# Editing a minibinder against a Bacillota carrier domain-containing protein

The target was a carrier domain-containing protein from Bacillota, possibly a single domain of it.

Target sequence: MNIKKYEVYKMMANILNVEINQISKINYDDDFANYGMTSILAIKLVVMLEEKYNFEFHDSDLLFDKFNTFNKLFALLESY

Starting binder sequence: NDDDDERERRLRRLLALLELALNFHERYGPEIDPDDESDRALAELLDEGRPIIRMYRNGDEISDDTIDRIAEMLRSLIRQ

Here is the predicted structure of the unmutated complex.
């Protein structure tokens, strides 16, 4: 799918309760767990993305390690 | 039949999200704060969810009441 990075930054900023300016500067290989991601917030991110882009993740992709950095997350989203 | 297929899809999806939370918690899990209501609710969801995941993998039947209860526990945590 075609992803607008700014929209994903807004979701992440909301989920992690940080400024979007801080989110856009995170190293793309840095683990979201270092910025306050939790199990429930990870589920919330999945649900928000599925609703926003009208798709469902495969069960095998519902592992945090598969989307725990921006590089992984964007690559995963683009595979759908 | 369409009702059975949708019920199975709902159950499979619910358990995949629950497994995401379990795997996150096992790997990154912060200590459960017994004074935090959200942490207690998460712990209850995970404790009740583990045997249900095992039942599903064993091919055991899972009641609609159980599916509804787990789904509501998860929805409540996500909406906080």
């Amino acid at each position: 799918m075609n992803i607008k990075k700014y929209e994903v930054y807004k979701m992440m900023a909301n989920i992690l309760n940080v400024e979007i300016n801080q989110i856009s500067k995170i190293n793309y290989d840095d683990d979201f767990a270092n910025y306050g991601m939790t199990s429930i917030l990870a589920i919330k991110l999945v649900v928000m993305l599925e609703e926003k882009y009208n798709f469902e993740f495969h069960d095998s992709d519902l592992l945090f390690d598969k989307f725990n950095t921006f590089n992984k997350l964007f690559a995963l989203l683009e595979s759908y | 039949n369409d009702d059975d297929d949708e019920r199975e899809r709902r159950l499979r999806r619910l358990l995949a999200l629950l497994e995401l939370a379990l795997n996150f918690h096992e790997r990154y899990g912060p200590e459960i704060d017994p004074d935090d209501e959200s942490d207690r609710a998460l712990a209850e969801l995970l404790d009740e969810g583990r045997p249900i995941i095992r039942m599903y993998r064993n091919g055991d039947e899972i009641s609609d009441d159980t599916i509804d209860r787990i789904a509501e526990m998860l929805r409540s945590l996500i909406r906080q």

All structures and binding outcomes here were predicted by computer, and none was measured experimentally.

## 1. A21I/N23D/F24L/Y28E

The variant A21I/N23D/F24L/Y28E gave a large predicted loss against its parent, the starting design. All four edits lay in binder helix 1, where Phe24 had rested against target Met37, Thr38, Ser39 and Phe64, and Tyr28 had hydrogen-bonded to target Asp31 and Asn68. The variant could not be placed reliably on the target. Removing both aromatic rings was a plausible cause, though no single edit could be blamed.

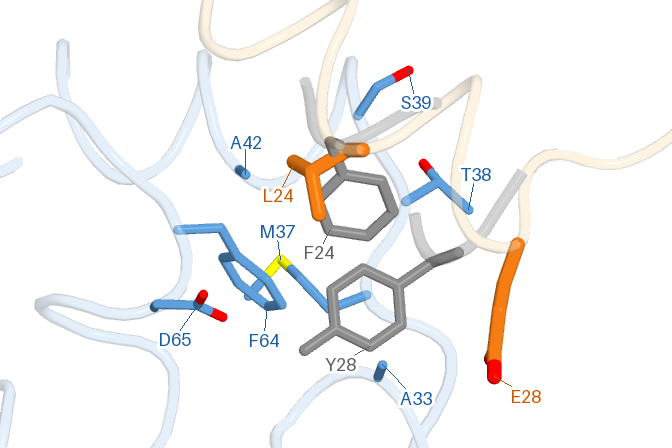
F24L and Y28E near target Ala33, Met37, Ser39 and Phe64, with old side chains in gray, new ones in orange and target residues in blue. Only one of the repeated predictions is pictured each time, with dashes for its possible hydrogen bonds; the text goes by what most predictions agree on, which may be fewer bonds.

## 2. A16H/F24W/Y28L/L77M

The calculation strongly disfavored A16H/F24W/Y28L/L77M. In the parent, binder Ala16 touched target Asp59, binder Leu77 touched target Ile40, and the binder's Phe24 and Tyr28 shared target Phe64. Again no dependable binding mode emerged, so there were no new contacts to inspect. Tryptophan may have been too bulky at position 24, and leucine had no hydroxyl to replace that of Tyr28.

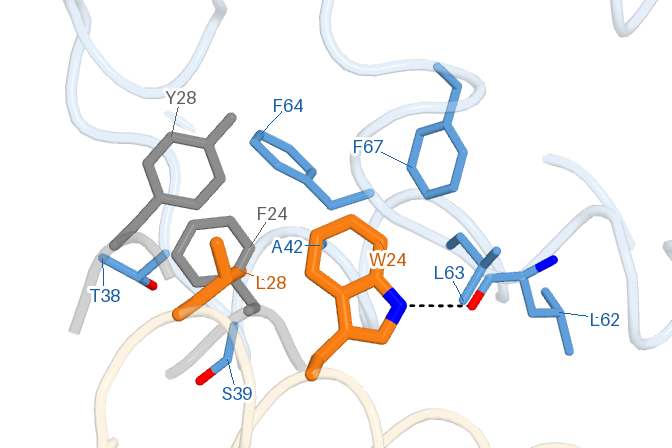
F24W and Y28L beside target Thr38, Ser39, Phe64 and Phe67.

## 3. F24L/R27K

F24L/R27K produced a large predicted loss. Binder Leu24 still reached target Ser39 and Phe64 but gave up Met37 and Thr38. One turn along, Lys27 only grazed target Asp65, with which the arginine had formed a salt bridge. Hydrophobic character and charge were both conserved, which suggested that the shape of the ring, the reach of the guanidinium group, or both mattered.

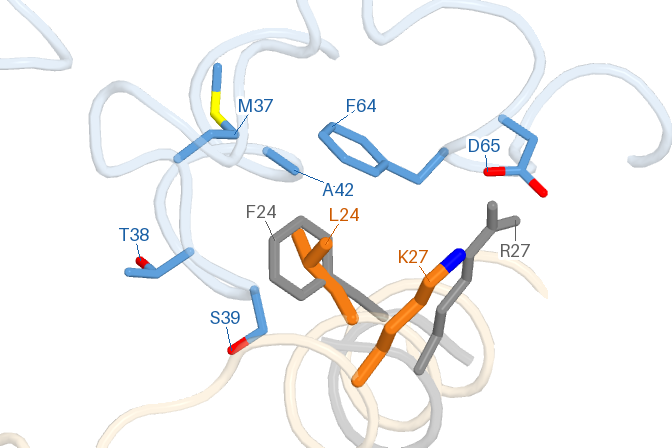
F24L and R27K with target Met37, Thr38, Ser39, Phe64 and Asp65.

## 4. L20F/A21I

L20F/A21I brought a predicted gain and became the parent. Binder Leu20 had sat in a hydrophobic patch formed by target Ile43, Leu62, Leu63, Phe64 and Phe67. Phenylalanine kept these contacts and extended to Ser39 and Ala42. Next door, binder Ile21 settled against target Ser39 and Ile43, which alanine had hardly reached.

Elsewhere on helix 1, Leu17 picked up target Ile43, while Arg13 met target Leu62 and hydrogen-bonded to the backbone of target Phe57. Fuller packing of the helix probably explained the gain, although the two edits were not separated.

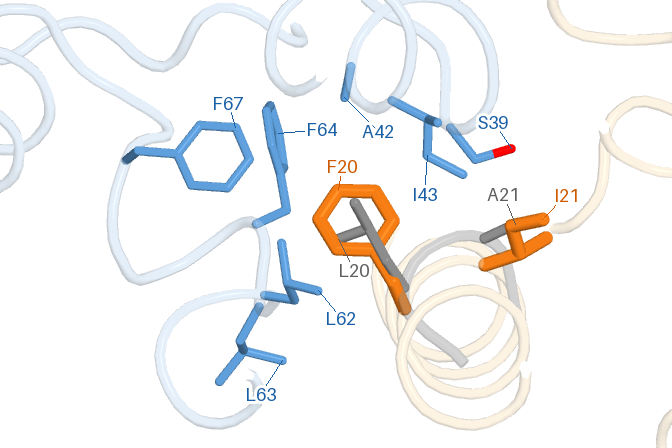
L20F and A21I among target Ser39, Ala42, Ile43, Leu62 and Phe64.

## 5. R13K/L17M/L42Y/I78W

A large predicted loss followed R13K/L17M/L42Y/I78W. Binder Lys13 kept none of the arginine's contacts, including its salt bridge to target Glu50, and Tyr42 on helix 2 left target Ile40. Binder Met17 stayed on target Ile43, while Trp78 spread from that residue onto target Lys44 and Val47. The added contacts apparently could not offset what was lost at binder positions 13 and 42.

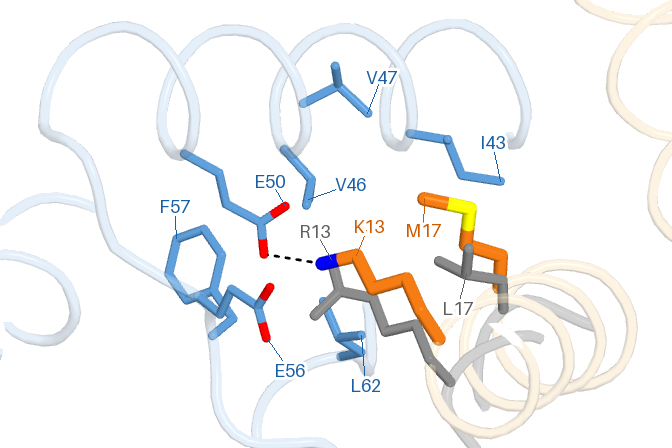
R13K and L17M near target Ile43, Glu50, Phe57 and Leu62.

## 6. R13H/A16T/I78L/Q80E

R13H/A16T/I78L/Q80E was heavily disfavored by the calculation. Histidine, shorter than arginine and mostly uncharged, let go of target Glu50, Phe57 and Leu62. At the binder's C terminus, Glu80 lost the backbone hydrogen bond that glutamine had made to target Lys44. Binder Thr16 and Leu78 retained their predecessors' packing, so suspicion fell mainly on the missing polar links.

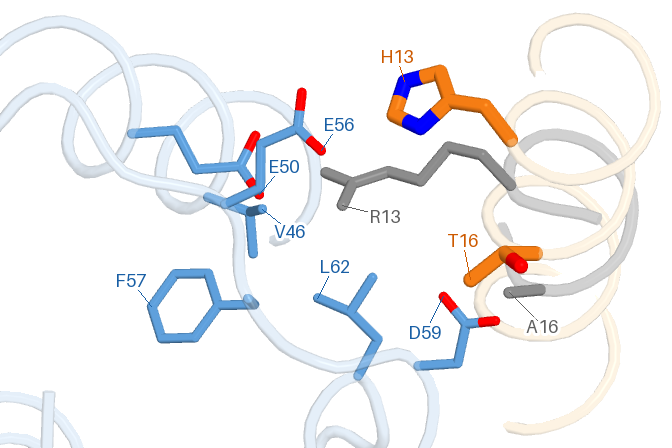
R13H and A16T beside target Glu50, Phe57, Asp59 and Leu62.

## 7. L17K/N23E/Y28H/I78L

With L17K/N23E/Y28H/I78L, the predicted loss was large. Binder His28 lost the tyrosine's hydrogen bonds to target Asp31 and Asn68 and merely brushed Ala33 and Phe64. Binder Glu23 drew away from target Leu63. The binder's Lys17 and Leu78 both lay against target Ile43, but the lysine brought a charge close to a hydrophobic side chain, which may have added to the cost.

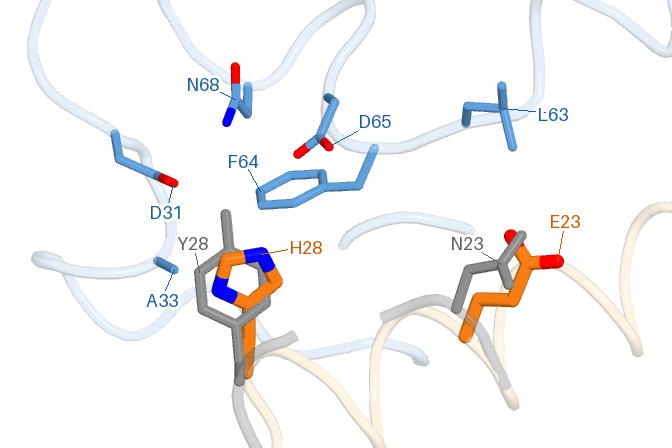
Y28H and N23E with target Asp31, Ala33, Leu63, Phe64 and Asn68.

## 8. R13Q/F20Y/F24I/L42M

R13Q/F20Y/F24I/L42M led to a large predicted loss. Its position on the target was too uncertain to read contacts from. Judging from the parent, glutamine removed the charge that paired with target Glu50, tyrosine brought a hydroxyl into the hydrophobic patch, and isoleucine took a ring away from target Phe64. Any of these could have contributed, as could the edit to binder Leu42.

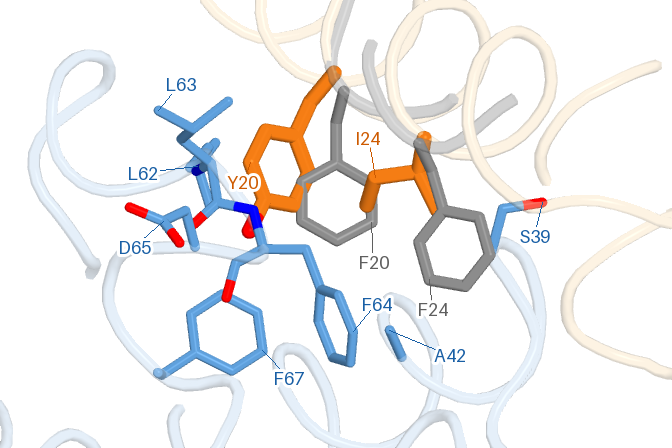
F20Y and F24I, laid onto the parent's pose, near target Ser39, Leu62, Phe64 and Phe67.

## 9. L15V/I78L

The calculation favored L15V/I78L, and both edits were carried forward. On binder helix 3, Leu78 kept the isoleucine's contact with target Ile43 and added both packing and a backbone hydrogen bond to target Lys44. Binder position 15 had no lasting contact before or after. Leucine's different branching may have seated the helix end better, but an indirect effect of Val15 remained possible. The same I78L edit had appeared in variants 6 and 7, where its companions probably masked any benefit.

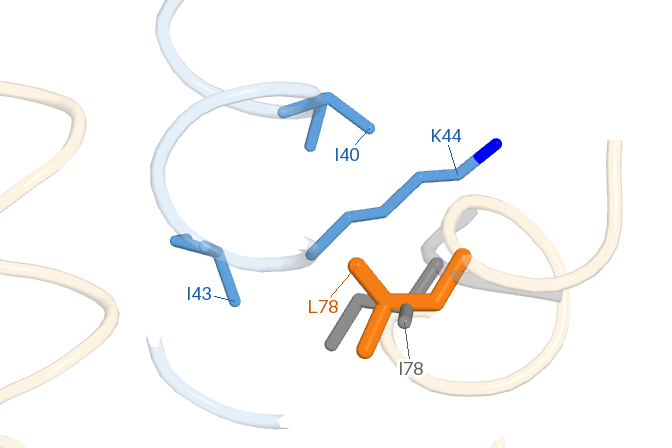
I78L beside target Ile40, Ile43 and Lys44.

## 10. R13H/L78A

R13H/L78A came out as a large predicted loss. Binder His13 reached target Glu50 this time, but with a hydrogen bond in place of the salt bridge. Binder Ala78 touched target Val47 and abandoned Ile43 and Lys44. The salt bridge from binder Arg12 to target Asp59 also disappeared. Although the binder's Phe20 and Phe24 gained packing, this seemingly did not make up for the weakened contacts around them.

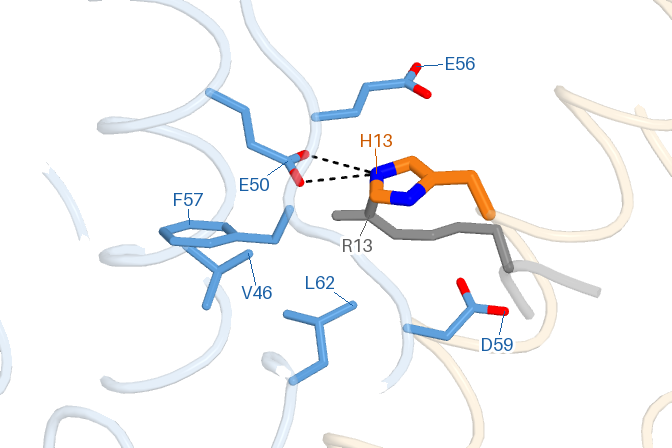
R13H near target Glu50, Glu56, Asp59 and Leu62.

## 11. R9H/H25N/S38F/D64V

R9H/H25N/S38F/D64V yielded a predicted gain and took over as the parent. Binder His9 hydrogen-bonded to target Glu56, which the arginine had only skimmed in the parent. On helix 2, Phe38 reached target Ile40, where serine had offered no stable contact. Binder Asn25 dropped the histidine's hydrogen bond to target Ser39, but Glu31 in a binder loop now bonded to that serine's side chain and backbone. Binder Val64 stayed off the interface. Covering Ile40 and engaging Glu56 were both reasonable explanations, and neither was isolated.

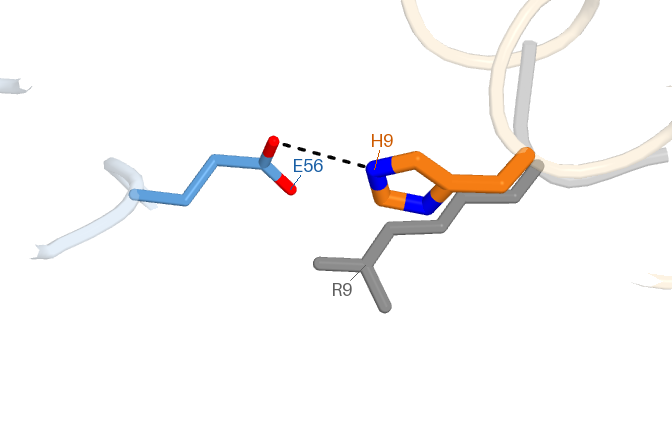
R9H beside target Glu56.

## 12. F20W/E31H

F20W/E31H was strongly disfavored by the calculation. Binder Trp20 remained in the hydrophobic patch, exchanging target Ser39 for Val46, while binder His31 lost all of the glutamate's contacts with Ser39. Binder Arg13 no longer lay against target Glu56, nor binder Asn23 against target Leu63. The larger indole may have nudged helix 1 out of place, though the loop edit could also have contributed.

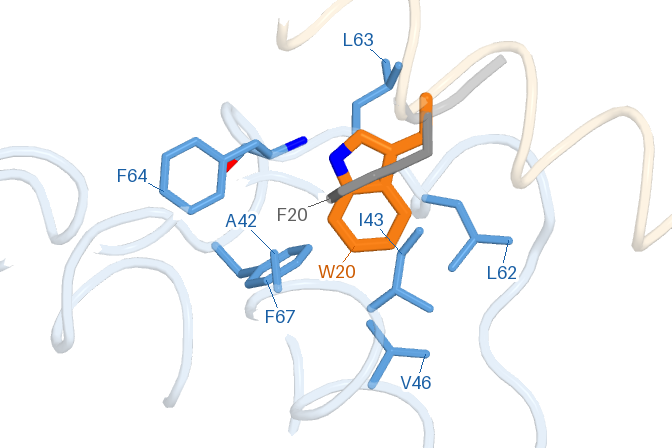
F20W among target Ile43, Val46, Leu62, Phe64 and Phe67.

## 13. I21N/F24I

I21N/F24I resulted in a predicted loss. Binder Asn21 stayed against target Ile43 and formed a hydrogen bond to Ser39, while binder Ile24 held target Ser39 and Phe64 but lost Thr38. Packing also thinned at binder Leu17, Phe20 and Asn23. New polar contacts, including a salt bridge from binder Arg12 to target Glu56, seemed a poor exchange for close hydrophobic packing.

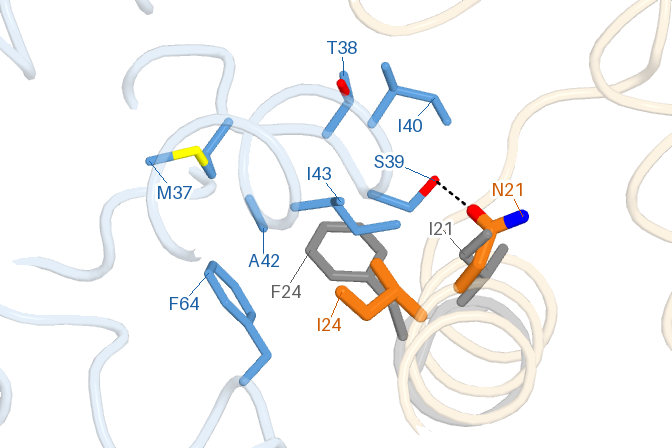
F24I and I21N with target Thr38, Ser39, Ile43 and Phe64.

## 14. A16R/E31V

A16R/E31V left the prediction essentially unchanged, and the parent was kept. Binder Arg16 formed a salt bridge with target Asp59, which alanine had scarcely touched, whereas binder Val31 gave up the hydrogen bonds to target Ser39. Either the two effects cancelled or neither interaction was worth much.

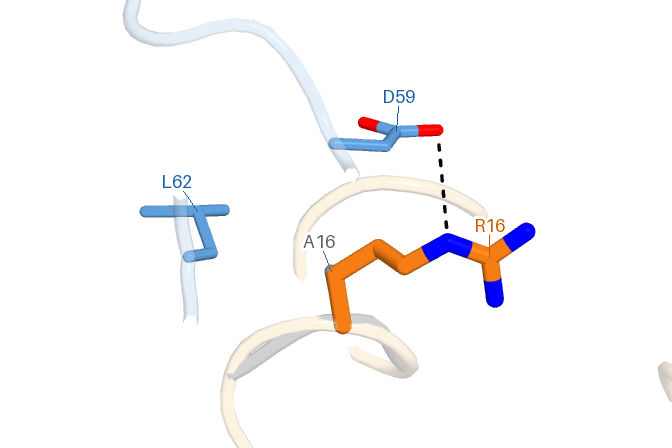
A16R near target Asp59 and Leu62.

## 15. F20L/R27H/L78D/Q80R

For F20L/R27H/L78D/Q80R, the result was a large predicted loss. Returning binder position 20 to leucine cost contacts with target Ser39, Ala42 and Ile43. Binder His27 did not maintain the salt bridge to target Asp65, and binder Asp78 left target Ile43. The backbone hydrogen bonds from binder positions 78 and 80 to target Lys44 survived, suggesting that they could not substitute for well-matched side chains.

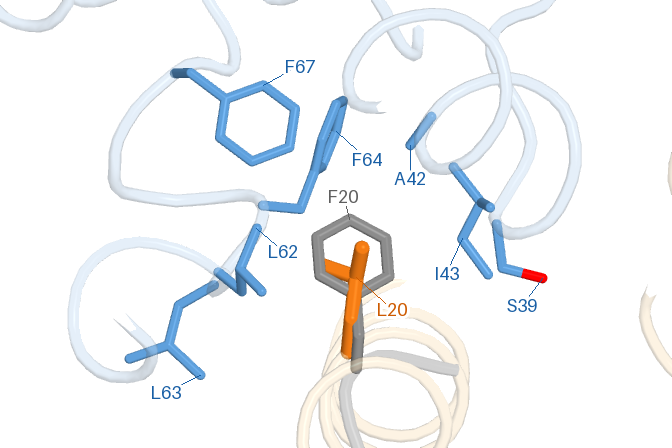
F20L among target Ser39, Ala42, Ile43, Leu62 and Phe64.

## 16. R12Y/F38W

The calculation disfavored R12Y/F38W. Binder Tyr12 still leaned on target Asp59 and hydrogen-bonded to its backbone, but the arginine's salt bridge was gone. Binder Trp38, despite its size, did not hold the phenylalanine's contact with target Ile40. The loss could have come from the missing charge pair, the reduced cover on Ile40, or both.

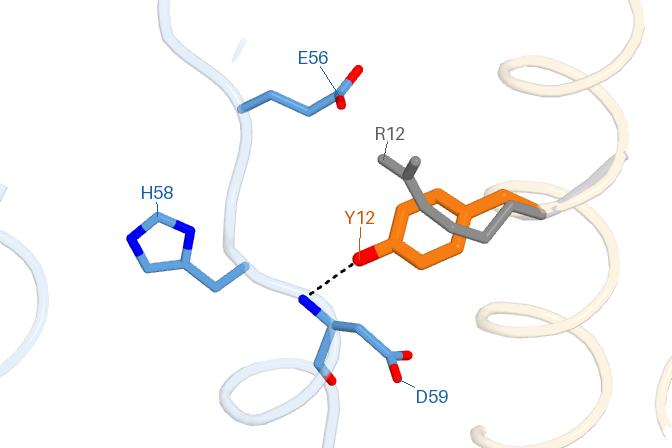
R12Y beside target Glu56, His58 and Asp59.

## 17. F20W/R27N

F20W/R27N showed a large predicted loss. As in variant 12, binder Trp20 traded target Ser39 for Val46, and binder Arg13 and Asn23 lost packing. Binder Asn27, short and neutral, no longer engaged target Asp65. The recurring pattern strengthened the inference that tryptophan was too large for this site, although it was never tested alone.

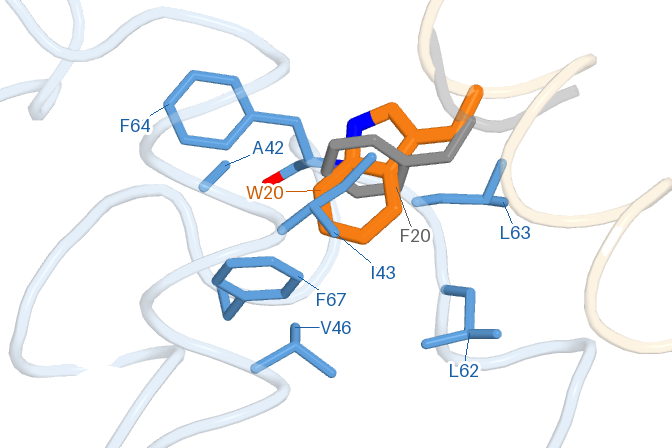
F20W with target Ala42, Ile43, Val46, Leu63 and Phe67.

## 18. E31K/E72G

E31K/E72G made no appreciable difference to the prediction and was not carried forward. Binder Lys31 lost the contacts with target Ser39, and position 72 on binder helix 3 had no persistent target contact in either form. Since no new contact appeared in compensation, the hydrogen bonds from binder Glu31 probably contributed little. That in turn pointed to Trp20 as the likelier problem in variant 12.

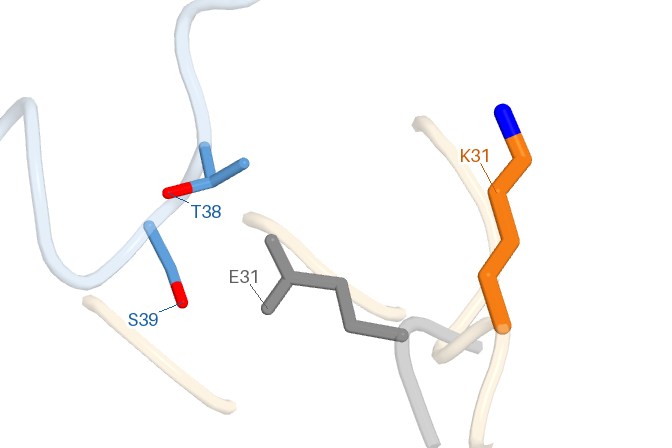
E31K near target Thr38 and Ser39.

## The final design and what the predictions favored

Variant 11 was the best design, with a confidently modelled interface and a large predicted gain over the start. It carried R9H/L15V/L20F/A21I/H25N/S38F/D64V/I78L.

Final binder sequence: NDDDDEREHRLRRLVALLEFILNFNERYGPEIDPDDEFDRALAELLDEGRPIIRMYRNGDEISVDTIDRIAEMLRSLLRQ

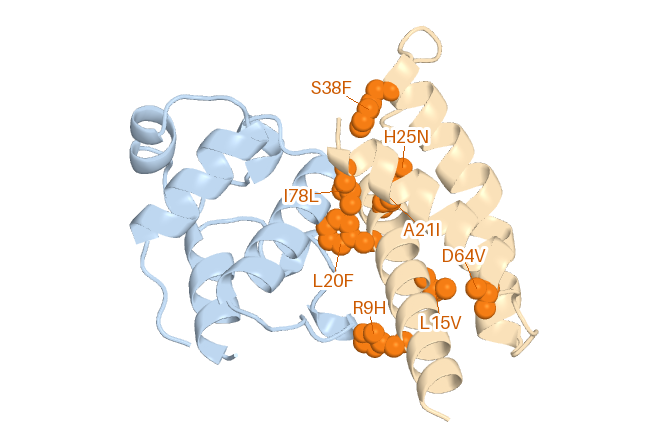
The final complex, with the target in pale blue, the binder in pale orange and the side chains that differ from the start as orange spheres.

Because edits always came in groups, the preferences at individual positions remained inferences. Above all, the predictions favored a closely fitted hydrophobic face on binder helix 1. Phe20 occupied the patch around target Ile43, Leu62, Leu63, Phe64 and Phe67, flanked by binder Leu17, Ile21 and Phe24. From the other helices, binder Phe38, Leu42 and Leu77 covered target Ile40, and binder Leu78 lay against target Ile43 and Lys44.

Around this core, the predictions favored arginines facing the target's acidic residues: binder Arg12 with target Asp59, Arg13 with Glu50 and Glu56, and Arg27 with Asp65. Binder Tyr28 combined aromatic packing with hydrogen bonds to target Asp31 and Asn68, while binder position 31 appeared tolerant of change.

The edits to avoid, by these predictions, were replacing those arginines, even with lysine, exchanging Phe24 or Tyr28, moving to a smaller or larger residue than phenylalanine at position 20, and putting polar side chains at 17, 21 or 78. Tryptophan appeared only in disfavored variants, which suggested that this target rewarded fit more than bulk.